Fitting a nanobody to a clostridial PRD domain-containing protein

Carboxylates and amides are costly to pull out of water unless a binder offers them new partners. That was the problem posed by this largely helical site on a PRD domain-containing protein from Clostridia, where glutamates and asparagines lay among hydrophobic side chains.

The target sequence was: MDSEILERLEILHTSGQISEQDKDRTIKAINYLENKLKIKVEKEMGGMFATHLAKALSRIACNEAIEESSEEAEVAVREHPEILREAEILFEDTLGIKDVPKGEINFIAMYMNLLLNS

The starting nanobody was: EVQLQASGGGLVQPGGSLRLSCAASGIIFSKYVTSWYRQAPGKQREVVATIYISGVALYQDSVEGRFTISRDMAKNTVYLQMNSLKPEDTAVYFCNAKEAFPGGVEYWGQGTQVTVSS

The predicted pose of the binder on its target:
């Protein structure tokens, strides 16, 4: 895992924006994606993905999950159902988090789309 | 004028292989997210494989491990190598290119028929 991305997650944790569990789950998710997709989560887009995933996990843990999907996220998943499937696998299978609202899944799928085209 | 020309379809026995080609004019494939879709009679069109600008490929669950999408930048051509073909793969196959951002311009090729039958 890229050291700059890990440093961003440490700052989010030490500043109280995410829990240690949120950080550990984000690291697990990024390692999974890098191995499965043969990519490197790095630089600005990697940092945006990692930060938004970590904050999504924090919202879910605090019962503040985004229920409603944005129009931009809806278009992204409609155009790329294979990315939506990857985001579903990430939450349910890799992280073991059930019943994640569509708003959070589509949000992460949108950032996965940006990452895959960076 | 943008044109996508799909070819390489045909009749093949179960377990056989085919390679589809999609040659483009008017765009450069490396600047686009490129997909193969298929449509069986009476069914909705579905994405089979996508190659993103990064070069990462994602597949529909039912074809992963059997199909491979690839690009030849010198020939401005996208391929779909289809191995271990099953009767369920019988469909018209279409190539598609779209801009990376949500709601961007999308181009479709003409279909090529793939029939898997004994």
């Amino acid at each position: 895992m890229d050291s700059e991305i890990l440093e961003r997650l440490e700052i989010l944790h030490t500043s109280g924006q995410i829990s240690e569990q949120d950080k550990d789950r984000t690291i697990k998710a990024i390692n999974y994606l890098e191995n499965k997709l043969k990519i490197k989560v790095e630089k600005e887009m990697g940092g945006m993905f990692a930060t938004h995933l970590a904050k999504a996990l924090s919202r879910i843990a605090c019962n503040e999950a985004i229920e409603e999907s944005s129009e931009e996220a809806e278009v992204a998943v409609r155009e790329h159902p294979e990315i939506l499937r990857e985001a579903e696998i990430l939450f349910e299978d890799t992280l073991g988090i059930k019943d994640v609202p569509k708003g959070e899944i589509n949000f992460i799928a949108m950032y996965m789309n940006l990452l895959l085209n960076s | 004028e943008v044109q996508l020309q799909a070819s390489g379809g045909g009749l093949v026995q179960p377990g056989g292989s085919l390679r589809l080609s999609c040659a483009a004019s008017g765009i450069i494939f490396s600047k686009y997210v490129t997909s193969w879709y298929r449509q069986a009679p009476g069914k909705q069109r579905e994405v089979v494989a996508t190659i993103y600008i990064s070069g990462v490929a994602l597949y529909q669950d039912s074809v992963e491990g059997r199909f491979t999408i690839s690009r030849d930048m010198a020939k401005n051509t996208v391929y779909l190598q289809m191995n271990s073909l099953k009767p369920e793969d019988t469909a018209v196959y279409f190539c598609n290119a779209k801009e990376a951002f949500p709601g961007g311009v999308e181009y479709w090729g003409q279909g090529t028929q793939v029939t898997v039958s004994s």

Binding was never measured; all structures and outcomes were computed predictions. Residues are numbered sequentially along each chain, without an antibody numbering scheme. Every mutation was in the binder, and each variant was compared with its parent, the best design so far.

The first variant was I53R+F101R, and its predicted binding was stronger than the starting design's. In CDR2, R53 kept isoleucine's backbone hydrogen bond and packing with target N117, while position 101 in CDR3 still only grazed target E79. With contacts unchanged, attraction to the acidic surface was a plausible explanation. Both mutations were carried forward.

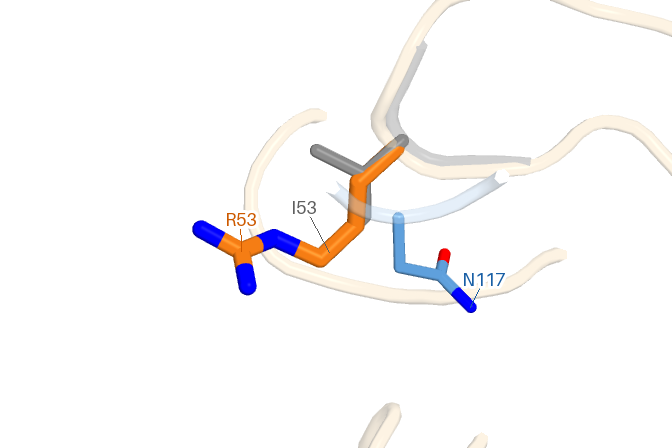
I53R is shown beside target N117, with the old side chain gray, the new one orange and the target blue. Only one of the repeated predictions is pictured each time, with dashes for its possible hydrogen bonds; some don't hold up in repeat predictions, and the text doesn't count them.

After V33I+S54N, the binder was predicted to hold on far more loosely than the parent. I33 in CDR1 reached target N117 as well as H80, but N54 in CDR2 traded serine's hydrogen bonds with the target's L116 backbone for bonds to its L37 and K38 backbones. Binder A100 also lost its bond to target N113, suggesting an unfavorable shift in seating.

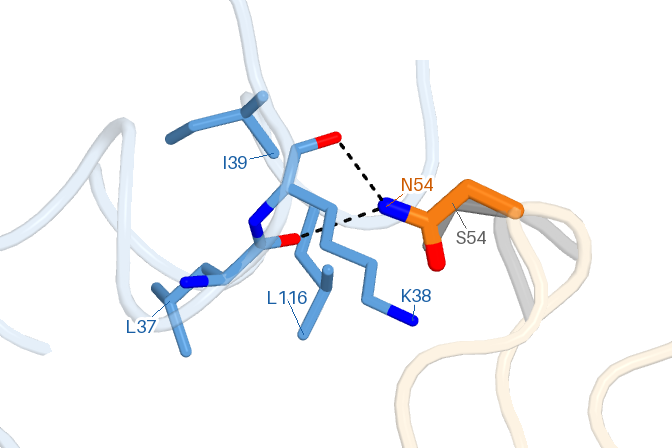
S54N is shown with target L37, K38, I39 and L116, the parent overlaid on the variant's pose.

The model suggested that T50L+V56F+A100L+G103Y left affinity far lower than before. No reliable pose emerged. Leucine could not reproduce binder T50's hydrogen bond to target E82, and four larger side chains may have crowded the interface.

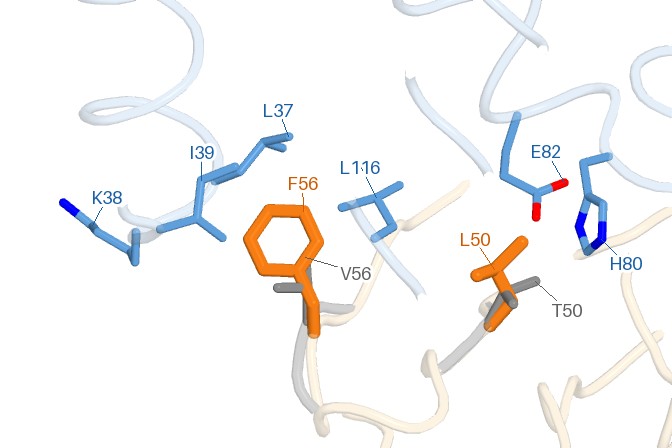
V56F and T50L are laid onto the parent's pose near target I39, E82 and L116.

Next came T50S+Y52I+S54R+L58E, whose computed binding was far weaker than the parent's. Its placement was uncertain. Binder Y52 had hydrogen-bonded to target E82 and rested against I83, L116 and N117, a double role isoleucine could not fill. L58E also put an acid where leucine had met target E82 and E86, inviting repulsion.

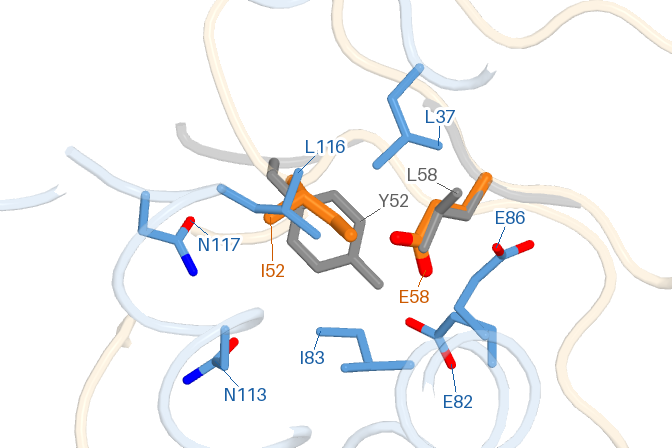
Y52I and L58E are laid onto the parent's pose near target E82, I83, E86 and L116.

After K31D+V33I+S54N, the modelled grip was far looser than the parent's, with no dependable pose. K31 in CDR1 had made no lasting contact, and the other two mutations had already fared badly together, so the charge reversal could not be judged separately.

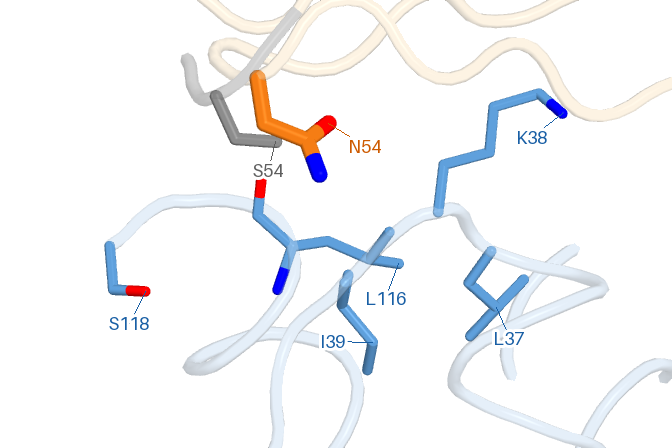
S54N is shown with target L37, K38, I39 and L116.

The model suggested that V33I+S54N+E106Q left affinity higher than before. I33 again touched target H80 and N117, but this time N54 kept serine's bonds to target L116 and added packing there. Q106 in CDR3 only brushed target E79, where glutamate had made no steady contact, and binder K98 switched from bonding with E79 to lying against it. E106Q alone distinguished this variant from V33I+S54N, so removing a negative charge near E79 probably mattered. This became the parent.

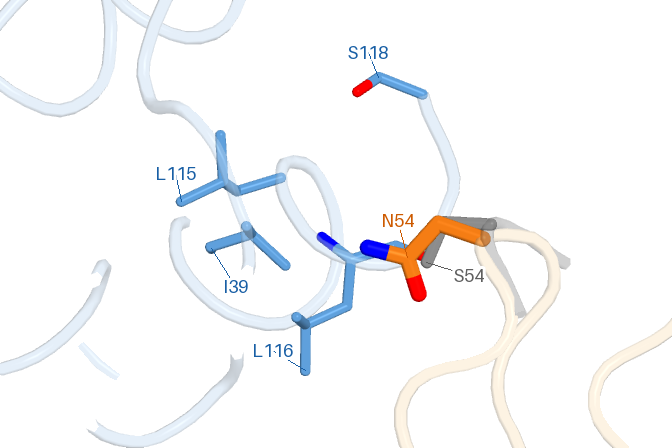
S54N is shown with target I39, L115, L116 and S118.

For I33V+R53K+R101Y, predicted binding was weaker than the parent's. Valine no longer reached target N117, and binder K98 lost its packing against target E79. Positions 53 and 101 kept their contacts, although tyrosine removed a positive charge. Either lost packing or lost charge could have contributed.

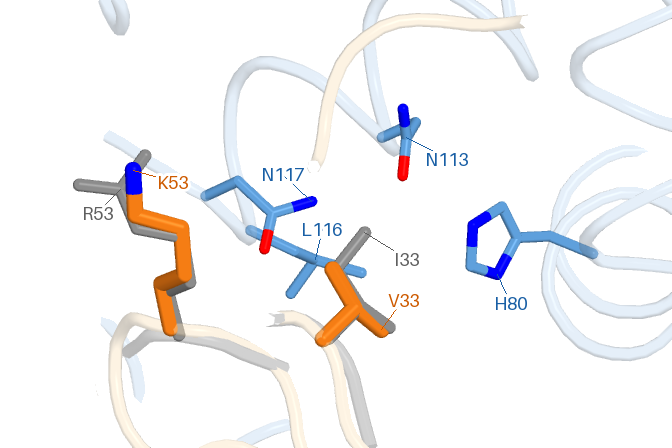
R53K and I33V are shown with target H80, N113, L116 and N117.

After K31D+A100P, the binder was expected to hold on far more loosely than the parent. The contacts did not explain this: P100 in CDR3 preserved alanine's backbone bond to target N113 and packing against N117, and position 31 still had no steady partner. Longer-range repulsion of the aspartate was one possibility.

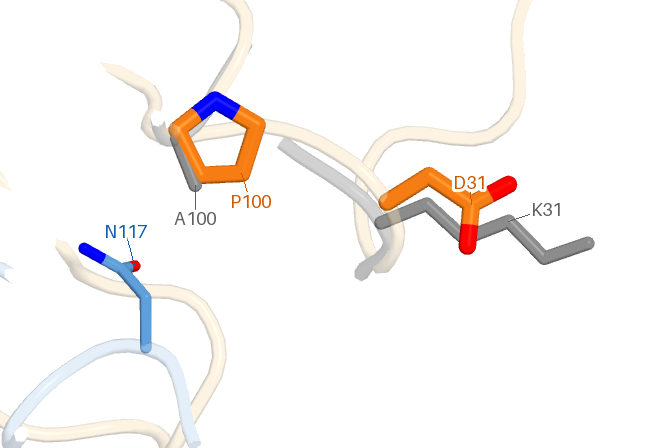
A100P and K31D are shown with target N117.

The model suggested that F29L+A100P left affinity about where it was. Neither residue at binder position 29 steadily touched the target, and proline again kept alanine's contacts. Its apparent harmlessness here pointed to K31D as the previous variant's liability. The parent was retained.

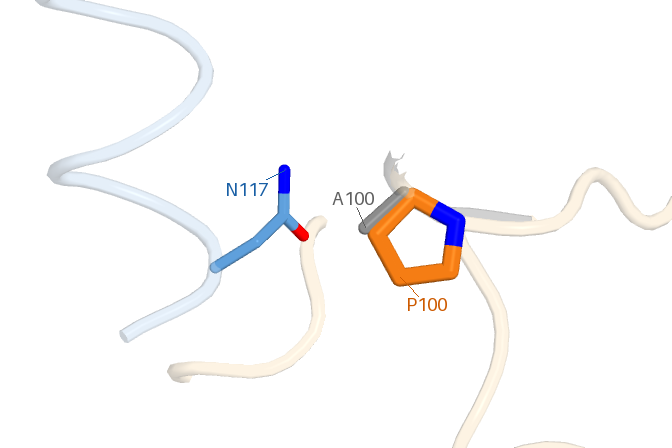
A100P is shown beside target N117.

The K31D+R53I+R101F variant followed, with computed binding far weaker than the parent's. It could not be placed reliably. Removing both introduced arginines and turning a lysine into an acid made the binder much more negative, probably a poor match for the target's glutamates.

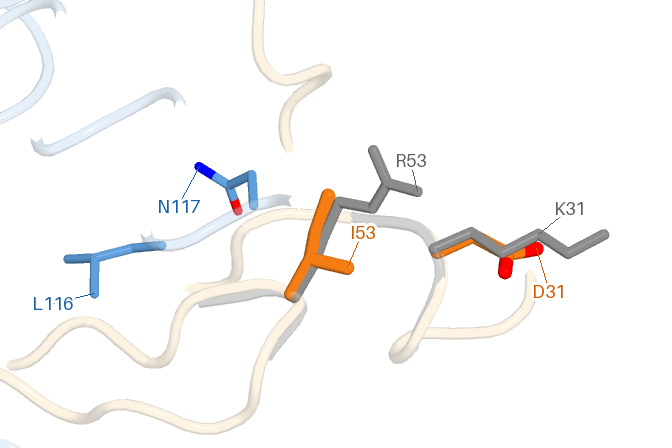
K31D and R53I are laid onto the parent's pose near target L116 and N117.

After Y52G+Y59G+K98A+G103N, the predicted hold was far looser than the parent's, and the pose was unresolved. Y52G deleted a ring that had touched target H80, E82, I83, L116 and N117, while K98A removed a positive charge beside target E79. Both looked costly, though neither was isolated.

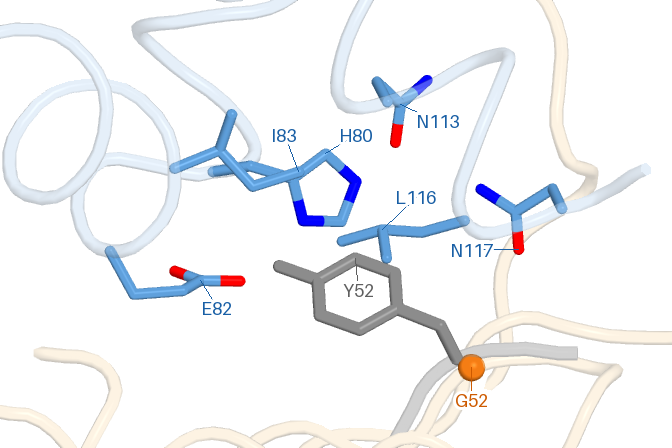
Y52G is laid onto the parent's pose among target H80, E82, I83, L116 and N117.

The model suggested that I33Q+V56I+Y59W+G103S left affinity lower than before. Q33 replaced packing with hydrogen bonds to target N113 and N117, and I56 additionally reached target K38. However, S103 lost glycine's backbone bond to target E79, and binder Y52 lost its bond to target E82. The new contacts apparently failed to compensate.

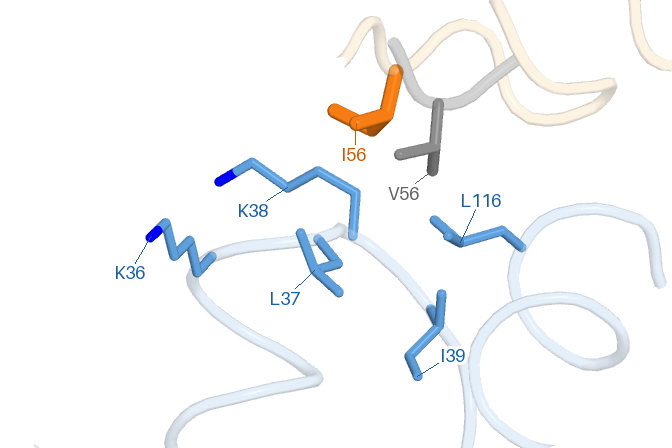
V56I is shown with target L37, K38, I39 and L116.

For P102N+G103H, modelled binding was far weaker than the parent's. In CDR3, proline had nestled against target E72, V75 and A76, whereas asparagine merely skimmed that helix. H103 met target V75 but gave up the backbone bond to E79. The proline-glycine pair probably supplied a turn shaped to this surface.

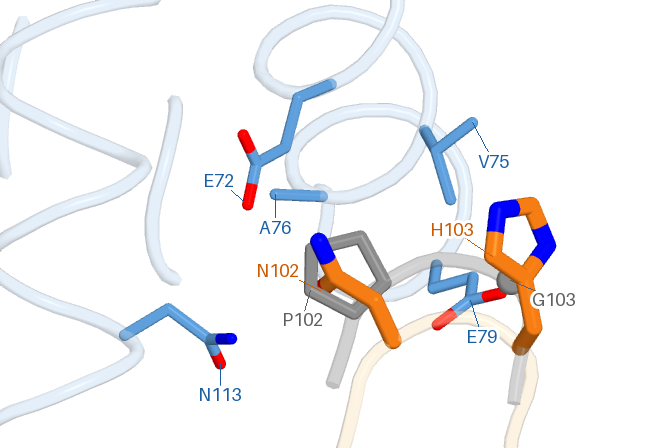
P102N and G103H are shown with target E72, V75, A76 and E79.

After R53S+Y59M+K98S, the binder was predicted to grip far more loosely than the parent. No trustworthy pose was found. The serines replaced long, positive side chains at positions that had packed against target N117 and E79, so both contact and attraction may have suffered.

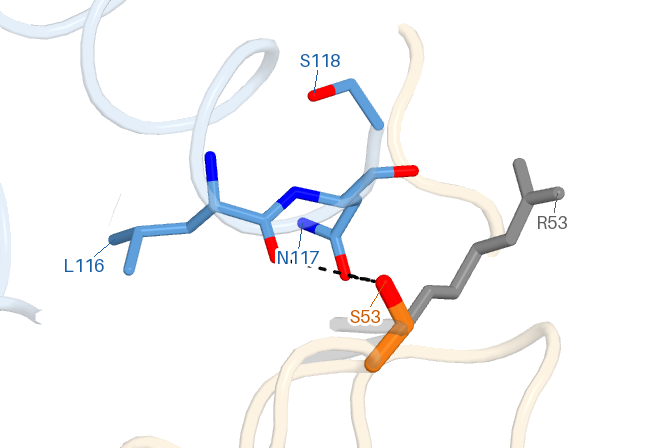
R53S is shown with target L116, N117 and S118.

The model suggested that I28T+F29L+I33T+A100P left affinity higher than before. T33 stayed against target H80 and replaced isoleucine's packing on N117 with a hydrogen bond, a natural pairing of hydroxyl and amide. P100 kept alanine's contacts, and binder positions 28 and 29 had no steady ones. Since F29L+A100P had been neutral, I33T was the likeliest contributor, although I28T could not be excluded. All four were carried forward.

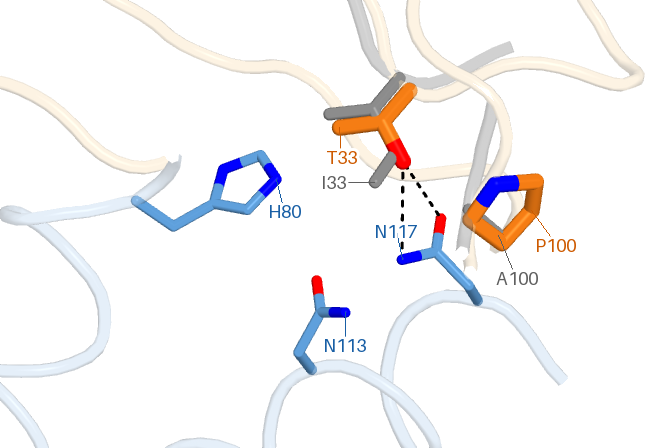
I33T and A100P are shown with target H80, N113 and N117.

Next was Y59L+P100L+P102A+G103D, whose predicted binding was far weaker than the parent's, with no settled pose. Alanine trimmed binder P102, which had touched target E72, V75, A76 and M110, and G103D put an acid where glycine had bonded to target E79. Losing both prolines may also have loosened CDR3.

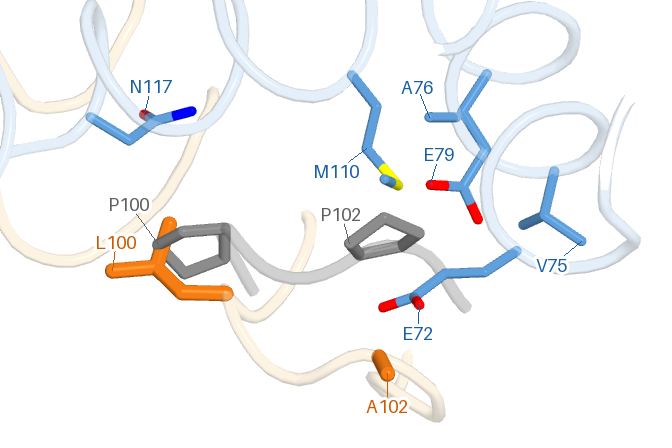
P102A and P100L are laid onto the parent's pose near target V75, A76, M110 and N117.

After T33N+K98G+P102A+G103V, the computed hold was far looser than the parent's. The replaced residues had engaged target H80, N117, E79 and the patch around V75. Without a credible pose, disruption of several anchors together remained an inference.

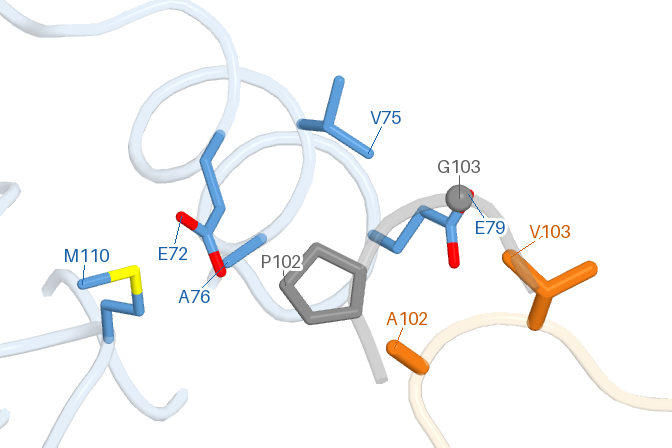
P102A and G103V are shown with target E72, V75, A76, E79 and M110.

The best design overall was I28T+F29L+V33T+I53R+S54N+A100P+F101R+E106Q. It was predicted to bind far better than the start, with a confidently modelled interface.

Its sequence was: EVQLQASGGGLVQPGGSLRLSCAASGITLSKYTTSWYRQAPGKQREVVATIYRNGVALYQDSVEGRFTISRDMAKNTVYLQMNSLKPEDTAVYFCNAKEPRPGGVQYWGQGTQVTVSS

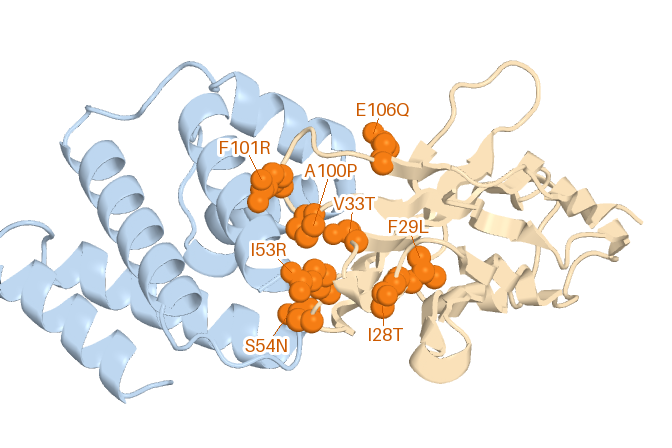
The final complex is shown with the target pale blue, the binder pale orange and side chains that differ from the start as orange spheres.

Taken together, the predictions favored a CDR2 with T50 and Y52 hydrogen-bonding to target E82, hydrophobic V56 and L58 covering target L116 and I83, and R53 and N54 making backbone bonds to target N117 and L116. A small hydroxyl-bearing residue suited binder position 33, between target H80 and N117. In CDR3, they favored lysine at 98 beside target E79, alanine or proline at 100, and proline-glycine at 102 and 103. Framework V47 against target P81 and the salt bridge from binder D61 to target R85 were present at both start and finish, but never tested. The predictions generally favored positive charge around the interface and a neutral residue at 106. They disfavored added acids, even outside direct contact, and combinations that removed binder Y52 or put bulk into the CDR3 turn.